The target is a PRC-barrel domain-containing protein from Clostridia.

Target sequence: MRNMRLLVGMPVICEGRKLGRVVQAQASDDLTHMIGLFIDAGIRGTRFIPSKDVIMLGEVAILVDSAGQRSERKDCGYPRRALDTEGKRLGAICSANVNEISLNIESLELSTGWLEDILSGRRRVKQFSVTQPGGEVVVIEWEGETE

Starting minibinder: SKAIAKALANKIRAFQQEYFKGMDPKKRQKILEKVLPVFQKGLEKTLAINGGNLTEEEDEEVLQEILDDLAKVRPDLSKEEVVSYFDRLINMPN

Co-folded model of the target and the binder:
Amino acid sequence: MRNMRLLVGMPVICEGRKLGRVVQAQASDDLTHMIGLFIDAGIRGTRFIPSKDVIMLGEVAILVDSAGQRSERKDCGYPRRALDTEGKRLGAICSANVNEISLNIESLELSTGWLEDILSGRRRVKQFSVTQPGGEVVVIEWEGETE
Amino acid sequence: SKAIAKALANKIRAFQQEYFKGMDPKKRQKILEKVLPVFQKGLEKTLAINGGNLTEEEDEEVLQEILDDLAKVRPDLSKEEVVSYFDRLINMPN
């Protein structure tokens, strides 16, 4: 499992050469999978590498089989507010945990506050489905609290 | 409270020691001396707001101020790297 927010700063390697470093990992709007990586390639600018070109999310480097495409980075790392189907606050979605090879999202990381996050950790939600994907607010149907 | 401040400081000290494992100890200590006041200021602001019972918007404002201040004391880090530093702190085992 790899935390998508912790990919930031990791080197990206293509054909044995470093392309740059991850600046953002992008999740699908329904939070089912990672769709790609924005990387800072220095002089080559910001590049987007779609998930189909990601070989694996390694422990020290990310291996890809293309240099991707020049792209404008989107602000999709913005924390999203999560509500249950009754409108109760679950927290802010700060990250997701993905399988290193399939890039499927297997759990969400929810924050209830910066101080609580540091002292007690974030809430991890493993069994969920997004009922209203989009925007700044996401409605989640989930079957129980995960510690 | 004093207990919360102590717990926060201890968590940050432990994180700095692990995150910079292998760095020159003097350099690591200088970074800690710059970083720790940022979190202490954030805590003071948090506790001043309704006894620490923040709305989501108030929490986001304090967090953004912490991230901005971290960027000032660590100008070698990009915006993304400051966020990653914060996320690594949160993900450190207790």

Every structure here is computed, and every change in binding is a model's judgment of a predicted interface, with nothing measured.

The first step makes Val62→Trp in the binder's helix 3 and Ile90→Tyr in helix 4, and the predicted effect is strongly negative. Val62 rests against the target's Trp114, which the larger tryptophan only grazes. Tyr90 keeps the isoleucine's partners, target Asp117, Ile118 and Arg122, but binder Lys11 loses its hydrogen bond to Ile118 and Phe86 its packing there. The added bulk may unsettle the fit, and the starting design remains the running best.

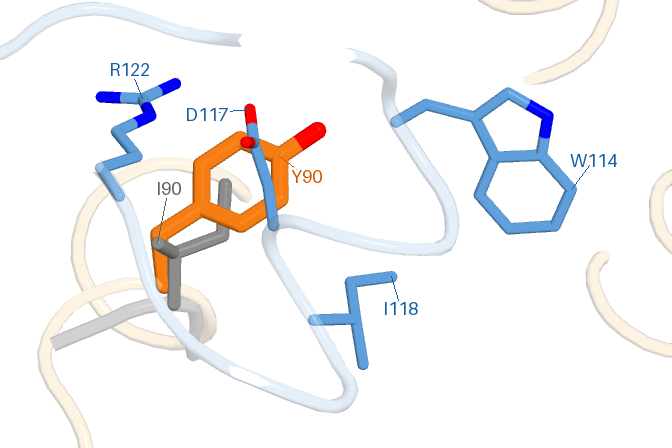
Ile90→Tyr beside target Trp114, Asp117, Ile118 and Arg122, with the old side chain gray, the new one orange and target residues blue. Each close-up shows one of several predicted models, with close polar atoms joined by dashes; a bond that most other predictions lack is treated as absent in the text.

Next come Ala7→Ile in helix 1 and Asp87→Tyr in helix 4, with a negative predicted effect. Ile7 makes fuller contact with target Leu119. Tyr87 reaches target Cys94 and hydrogen-bonds to Arg122, but a neutral ring cannot reproduce the aspartate's salt bridges to Arg5 and Arg122. That loss may outweigh the new packing.

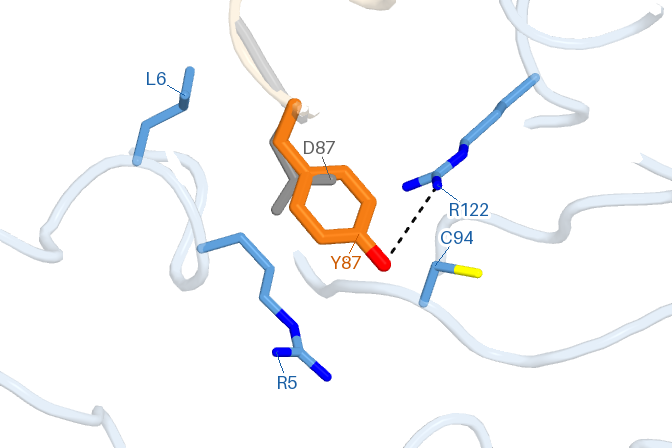
Asp87→Tyr with target Arg5, Cys94 and Arg122.

For Lys11→Trp in helix 1 with Leu43→Arg in helix 2, the predicted effect is strongly negative. Lys11 normally lies against target Ile118 and hydrogen-bonds to its backbone, while Leu43 meets target Leu115. The model cannot place this variant reliably, so new contacts are unknown, though a charge beside leucine is a plausible liability.

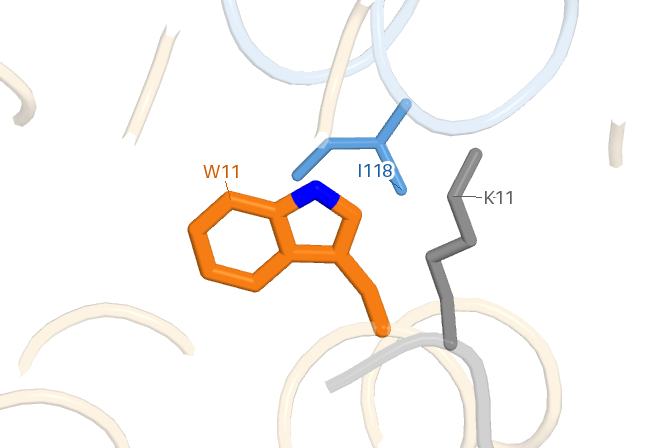
Lys11→Trp with target Ile118.

Leu8→Ile in helix 1 and Glu60→Asn in helix 3 give a roughly neutral predicted effect. Leu8 spans target Trp114, Leu115 and Ile118, whereas isoleucine keeps only Leu115, and Asn60 gives up a salt bridge to target Arg81. Binder Phe86 and Leu89 also leave Ile118. A new hydrogen bond from binder Asn94 to the backbone of target Leu119 may compensate. The running best is unchanged.

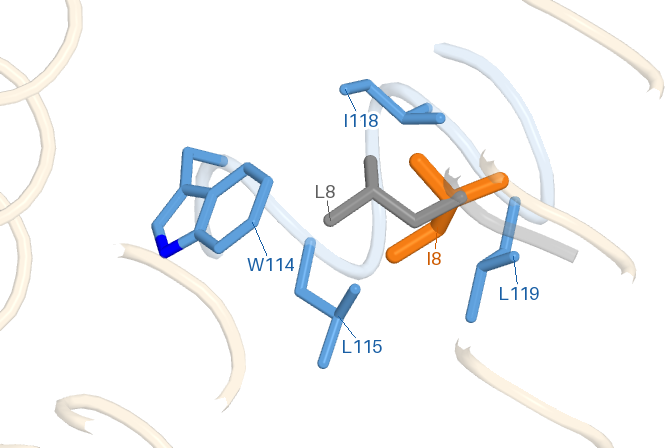
Leu8→Ile with target Trp114, Leu115, Ile118 and Leu119.

Now take Phe39→Asn and Gly42→Met in helix 2, with Glu80→Met in helix 4. The predicted effect is negative, and large. Met42 gains packing against target Trp114, and Met80 against Val8 and Val23. However, polar Asn39 abandons the phenylalanine's contact with target Ile118, binder Leu43 leaves Leu115, and Thr46 trades its hydrogen bond to Trp114 for contact with Leu115. Disturbing helix 2 seems to cost more than the methionines add.

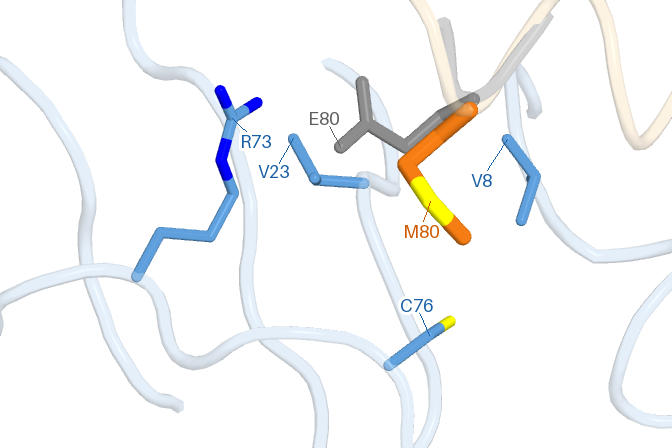
Glu80→Met with target Val8, Val23 and Arg73.

Lys11→Arg in helix 1, together with Glu56→Lys and Ile66→Val in helix 3, has essentially no predicted effect and is not kept. Arg11 preserves the lysine's contacts with target Ile118, and Val66 still meets Trp114. Lys56 replaces salt bridges to target Arg81 and Arg89 with a positive charge near Arg81, which suggests those bridges contribute little.

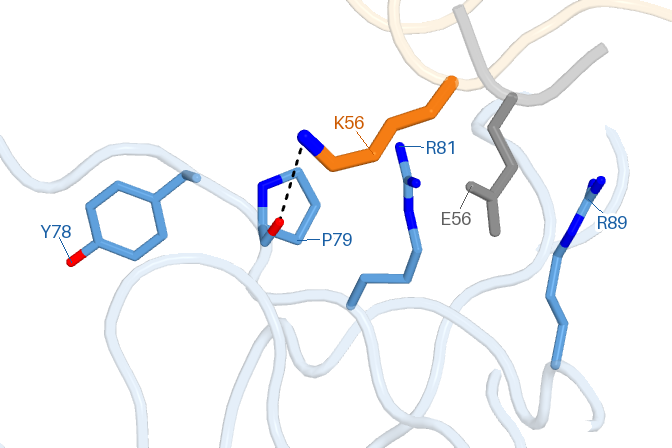
Glu56→Lys with target Arg81 and Arg89.

With Glu60→Lys in helix 3 and Arg88→Gln in helix 4, the predicted effect is about neutral, and the running best stands. Position 60 loses its salt bridge to target Arg81, and position 88 its hydrogen bond to the backbone of target Leu6. Neither appears essential.

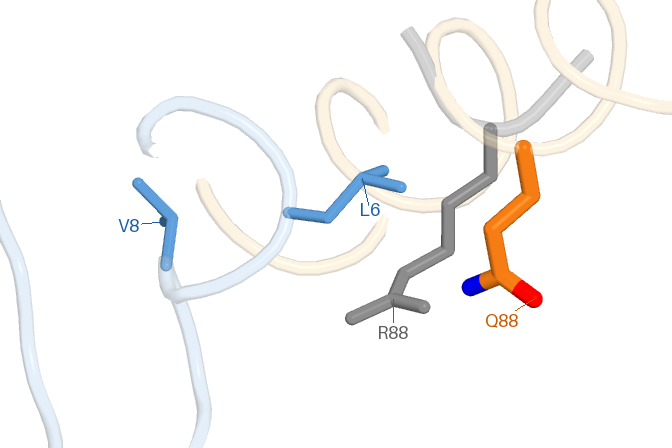
Arg88→Gln with target Leu6 and Val8.

The next step stays within helix 4: Glu80→Ala, Val83→Ile and Ser84→Asn. The predicted effect is negligible, so none is kept. Positions 80 and 83 only brush the target before and after. Asn84 adds a hydrogen bond to the backbone of target Val8, perhaps worth little because water can supply the same bond.

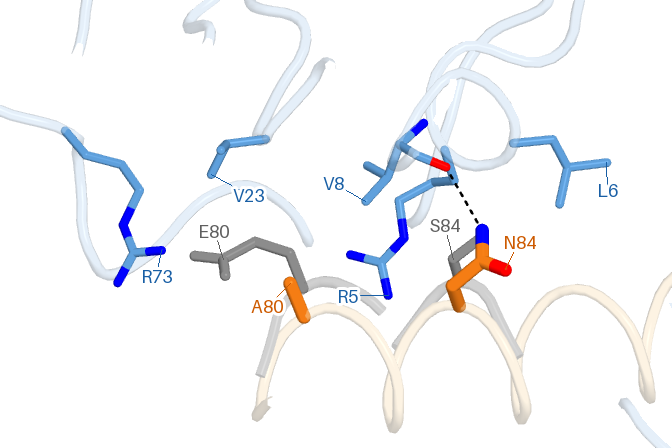
Ser84→Asn and Glu80→Ala with target Arg5, Val8 and Val23.

In helix 3, Glu56→Ala, Val62→Met and Ile66→Trp produce a negative predicted effect. Ala56 loses the salt bridges to target Arg81 and Arg89, but so did Lys56 without evident cost. Suspicion therefore falls on the larger side chains facing target Trp114: Trp66 still contacts it, while Met62 has loosened the valine's hold.

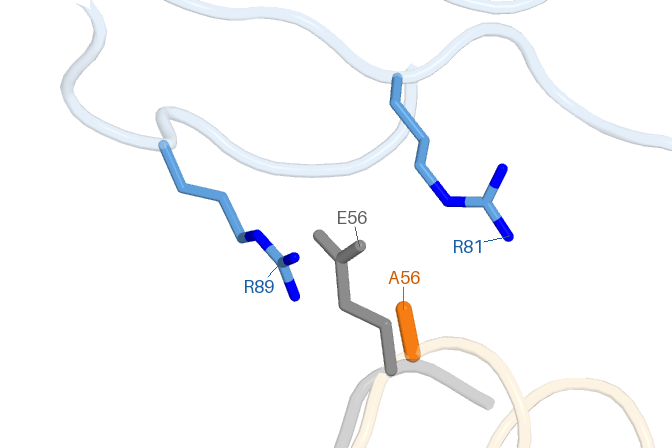
Glu56→Ala with target Arg81 and Arg89.

Pairing Ile4→Leu in helix 1 with Ile90→Arg in helix 4 has a negative predicted effect. Position 4 is marginal either way. Arg90 forms a salt bridge with target Asp117, but gives up packing against Ile118 and Arg122 and brings positive charge near Arg5 and Arg122. Repulsion may explain why new hydrogen bonds from binder Asn91 and Asn94 do not rescue it.

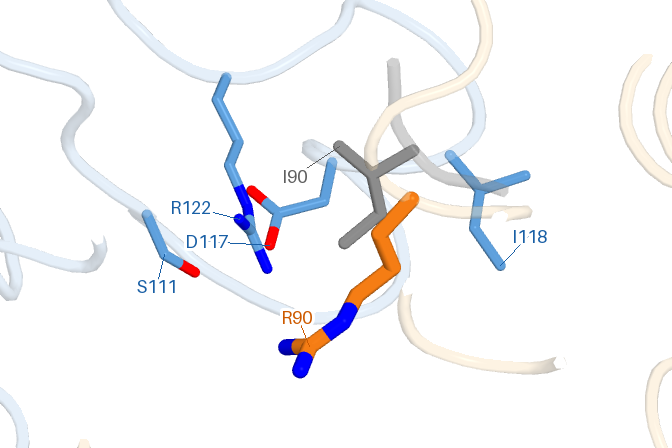
Ile90→Arg with target Asp117, Ile118 and Arg122.

Asp59→Met and Val62→Met in helix 3 come with Glu80→Trp in helix 4, and the predicted effect is sharply negative. Asp59 normally sits against target Gly113 and accepts a hydrogen bond from the Trp114 backbone, a role methionine suits poorly. The modelled complex is too uncertain to show new contacts or to single out a cause.

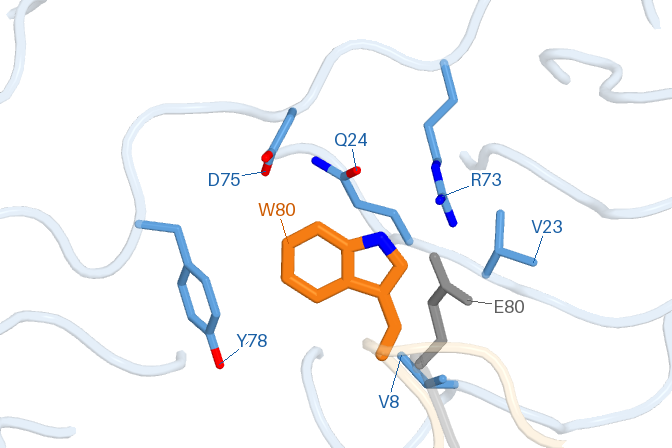
Glu80→Trp with target Val8, Val23, Arg73 and Tyr78.

Phe86→Met and Arg88→His, both in helix 4, have a positive predicted effect and give a new running best. His88 lies against target Leu6, replacing a backbone hydrogen bond, and binder Leu8 now reaches target Leu119. Yet Met86 largely gives up the phenylalanine's contacts with Trp114 and Ile118, binder Asp87 loses its bridge to Arg122, and Ile90 leaves Ile118. The contacts do not readily explain the gain.

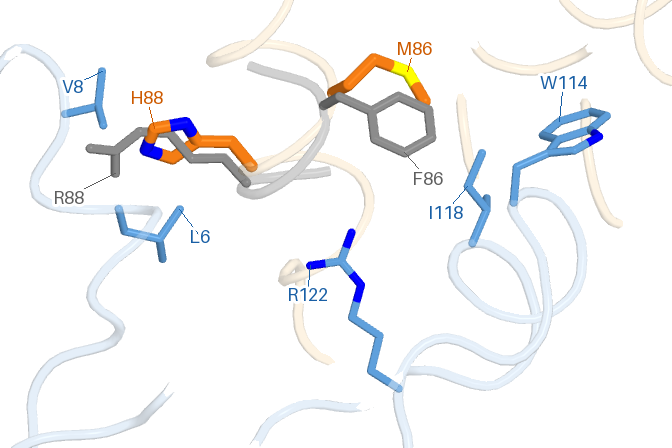
Phe86→Met and Arg88→His with target Leu6, Trp114 and Ile118.

On this background, Ile4→Gly and Leu8→Trp in helix 1, plus Asn94→Asp at the tail, have a strongly negative predicted effect. Trp8 retains target Leu119 but loses Trp114, Leu115 and Ile118, suggesting that it is too large for the leucine's place. Gly4, still marginal to the interface, may weaken the helix. Position 94 makes no lasting contact in either form.

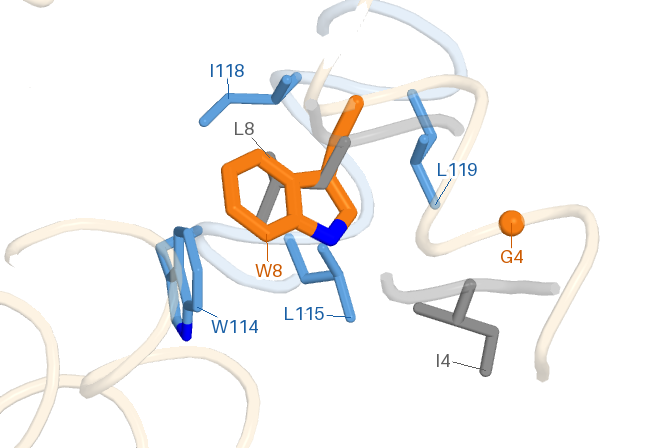
Leu8→Trp and Ile4→Gly with target Trp114, Leu115, Ile118 and Leu119.

For Gln16→His in helix 1, with Glu80→Asp and Asn91→Ala in helix 4, the predicted effect is positive, and all join the running best. Asp80 turns a glancing contact with target Arg73 into a salt bridge. Ala91 drops a hydrogen bond to target Asn3 but stays against Leu6, and position 16 remains off the interface. Binder Asp87 and Ile90 recover Arg122 and Ile118, respectively, and Asn94 bonds to the Leu119 backbone, so the benefit may be widely shared.

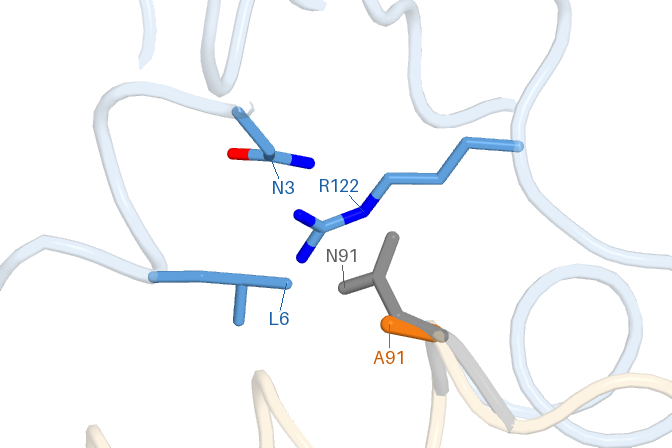
Asn91→Ala with target Asn3, Leu6 and Arg122.

Then come Phe39→Leu and Thr46→Val in helix 2, with Glu56→Asp in helix 3. Their predicted effect is negative. Leu39 loses target Ile118, and Val46 touches Trp114 but lacks the hydroxyl that hydrogen-bonded to it. Asp56 keeps only the bridge to target Arg89. Elsewhere, binder Leu8 leaves Trp114 and Asp87 loses its Arg122 bridge. Given the earlier tolerance at position 56, helix 2 is the likelier source of trouble.

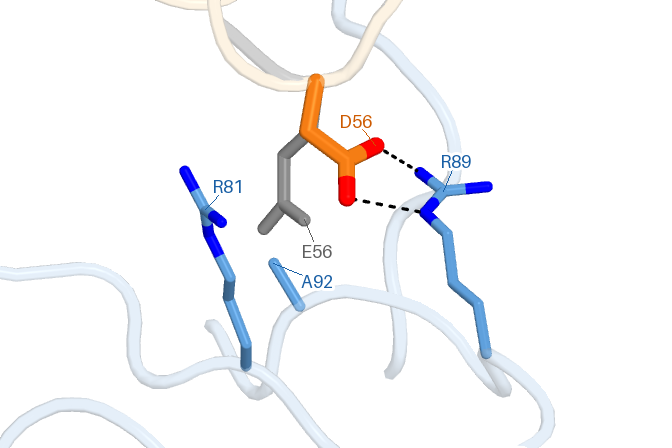
Glu56→Asp with target Arg81, Arg89 and Ala92.

Leu8→Met and Lys11→Ser in helix 1, alongside Ala91→Leu in helix 4, give a negative predicted effect. Leu91 still meets target Leu6, and Ser11 keeps the backbone hydrogen bond. But Met8, Ser11 and binder Ile90 all lack their former packing against target Ile118, a plausible cause. The Asp87 bridge to Arg122 and the Asn94 bond to Leu119 also disappear.

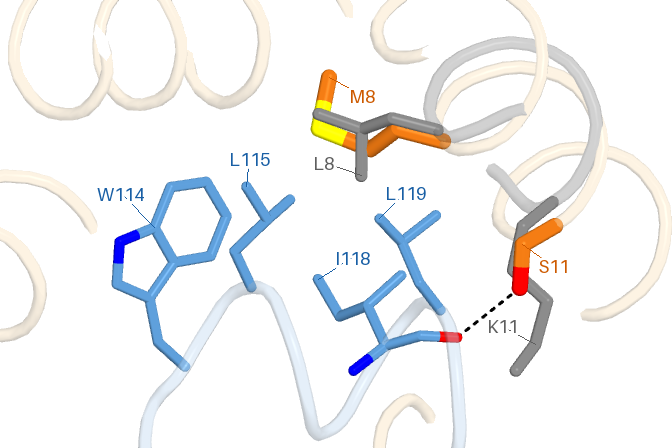
Leu8→Met and Lys11→Ser with target Trp114, Leu115 and Ile118.

With Ile31→Gln in helix 2 and Glu56→Met and Glu60→Ser in helix 3, the predicted effect is positive, making this the running best. Met56 exchanges salt bridges to target Arg81 and Arg89 for nonpolar contact with Ala92. Positions 31 and 60 have no stable target partner before or after. The new packing may be responsible, though this step does not isolate it.

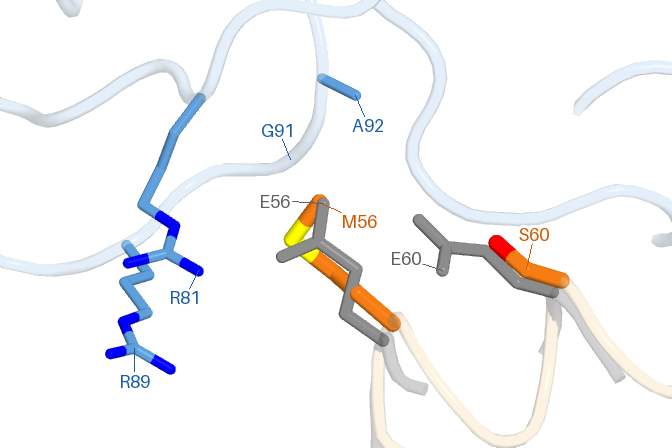
Glu56→Met and Glu60→Ser with target Arg81, Arg89 and Ala92.

Asp59→Tyr and Val62→Met in helix 3, with Leu89→Phe in helix 4, carry a large negative predicted effect. Tyr59 touches target Gly113 and Trp114 and hydrogen-bonds to Ser111, but loses the bond to the Trp114 backbone. Met62 only skims Trp114. Phe89 keeps target Ile118, while binder Phe39 loses it and Leu63 leaves Trp114. Larger side chains again seem to disrupt a close fit.

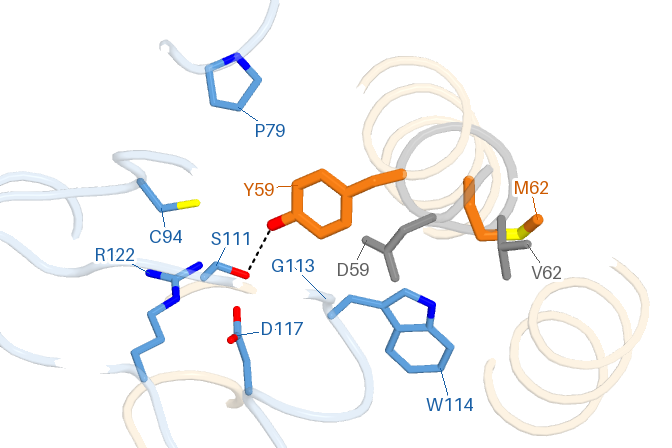
Asp59→Tyr and Val62→Met with target Ser111, Gly113 and Trp114.

The best design overall carries Gln16→His, Ile31→Gln, Glu56→Met, Glu60→Ser, Glu80→Asp, Phe86→Met, Arg88→His and Asn91→Ala. Its interface is confidently modelled, and its predicted binding is far better than at the start.

Final sequence: SKAIAKALANKIRAFHQEYFKGMDPKKRQKQLEKVLPVFQKGLEKTLAINGGNLTMEEDSEVLQEILDDLAKVRPDLSKDEVVSYMDHLIAMPN

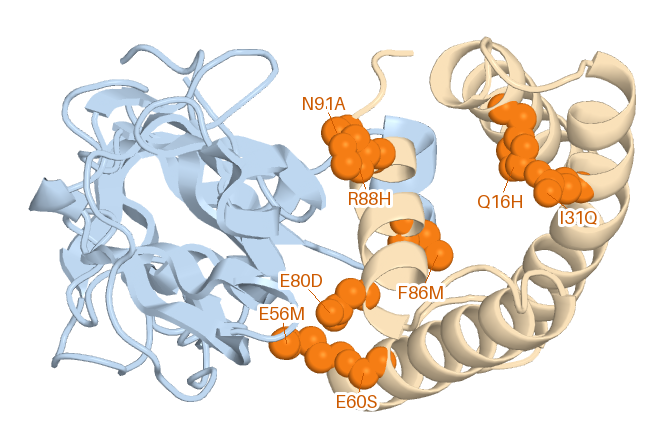
The final complex, with the target pale blue, the binder pale orange and the side chains that differ from the start as orange spheres.

So what does this target want? The predictions favor a close nonpolar fit around its Trp114, Leu115 and Ile118, supplied by binder Leu8, Phe39, Leu43, Val62, Leu63, Ile66, Leu89 and Ile90. They favor keeping the hydrogen bonds of binder Thr46 and Asp59 to Trp114, and a long lysine or arginine at position 11 that both covers Ile118 and bonds to its backbone.

Around that core, the predictions favor binder aspartates at 80 and 87, facing target Arg73 and Arg5 with Arg122, histidine at 88 and alanine at 91 against Leu6, and methionine at 56 against Ala92. Salt bridges to target Arg81 and Arg89 look dispensable. They disfavor more bulk at binder positions 8, 59 and 62, loss of the ring at 39, and positive charge at 43 or 90. Because the substitutions came in groups, each of these preferences is an inference.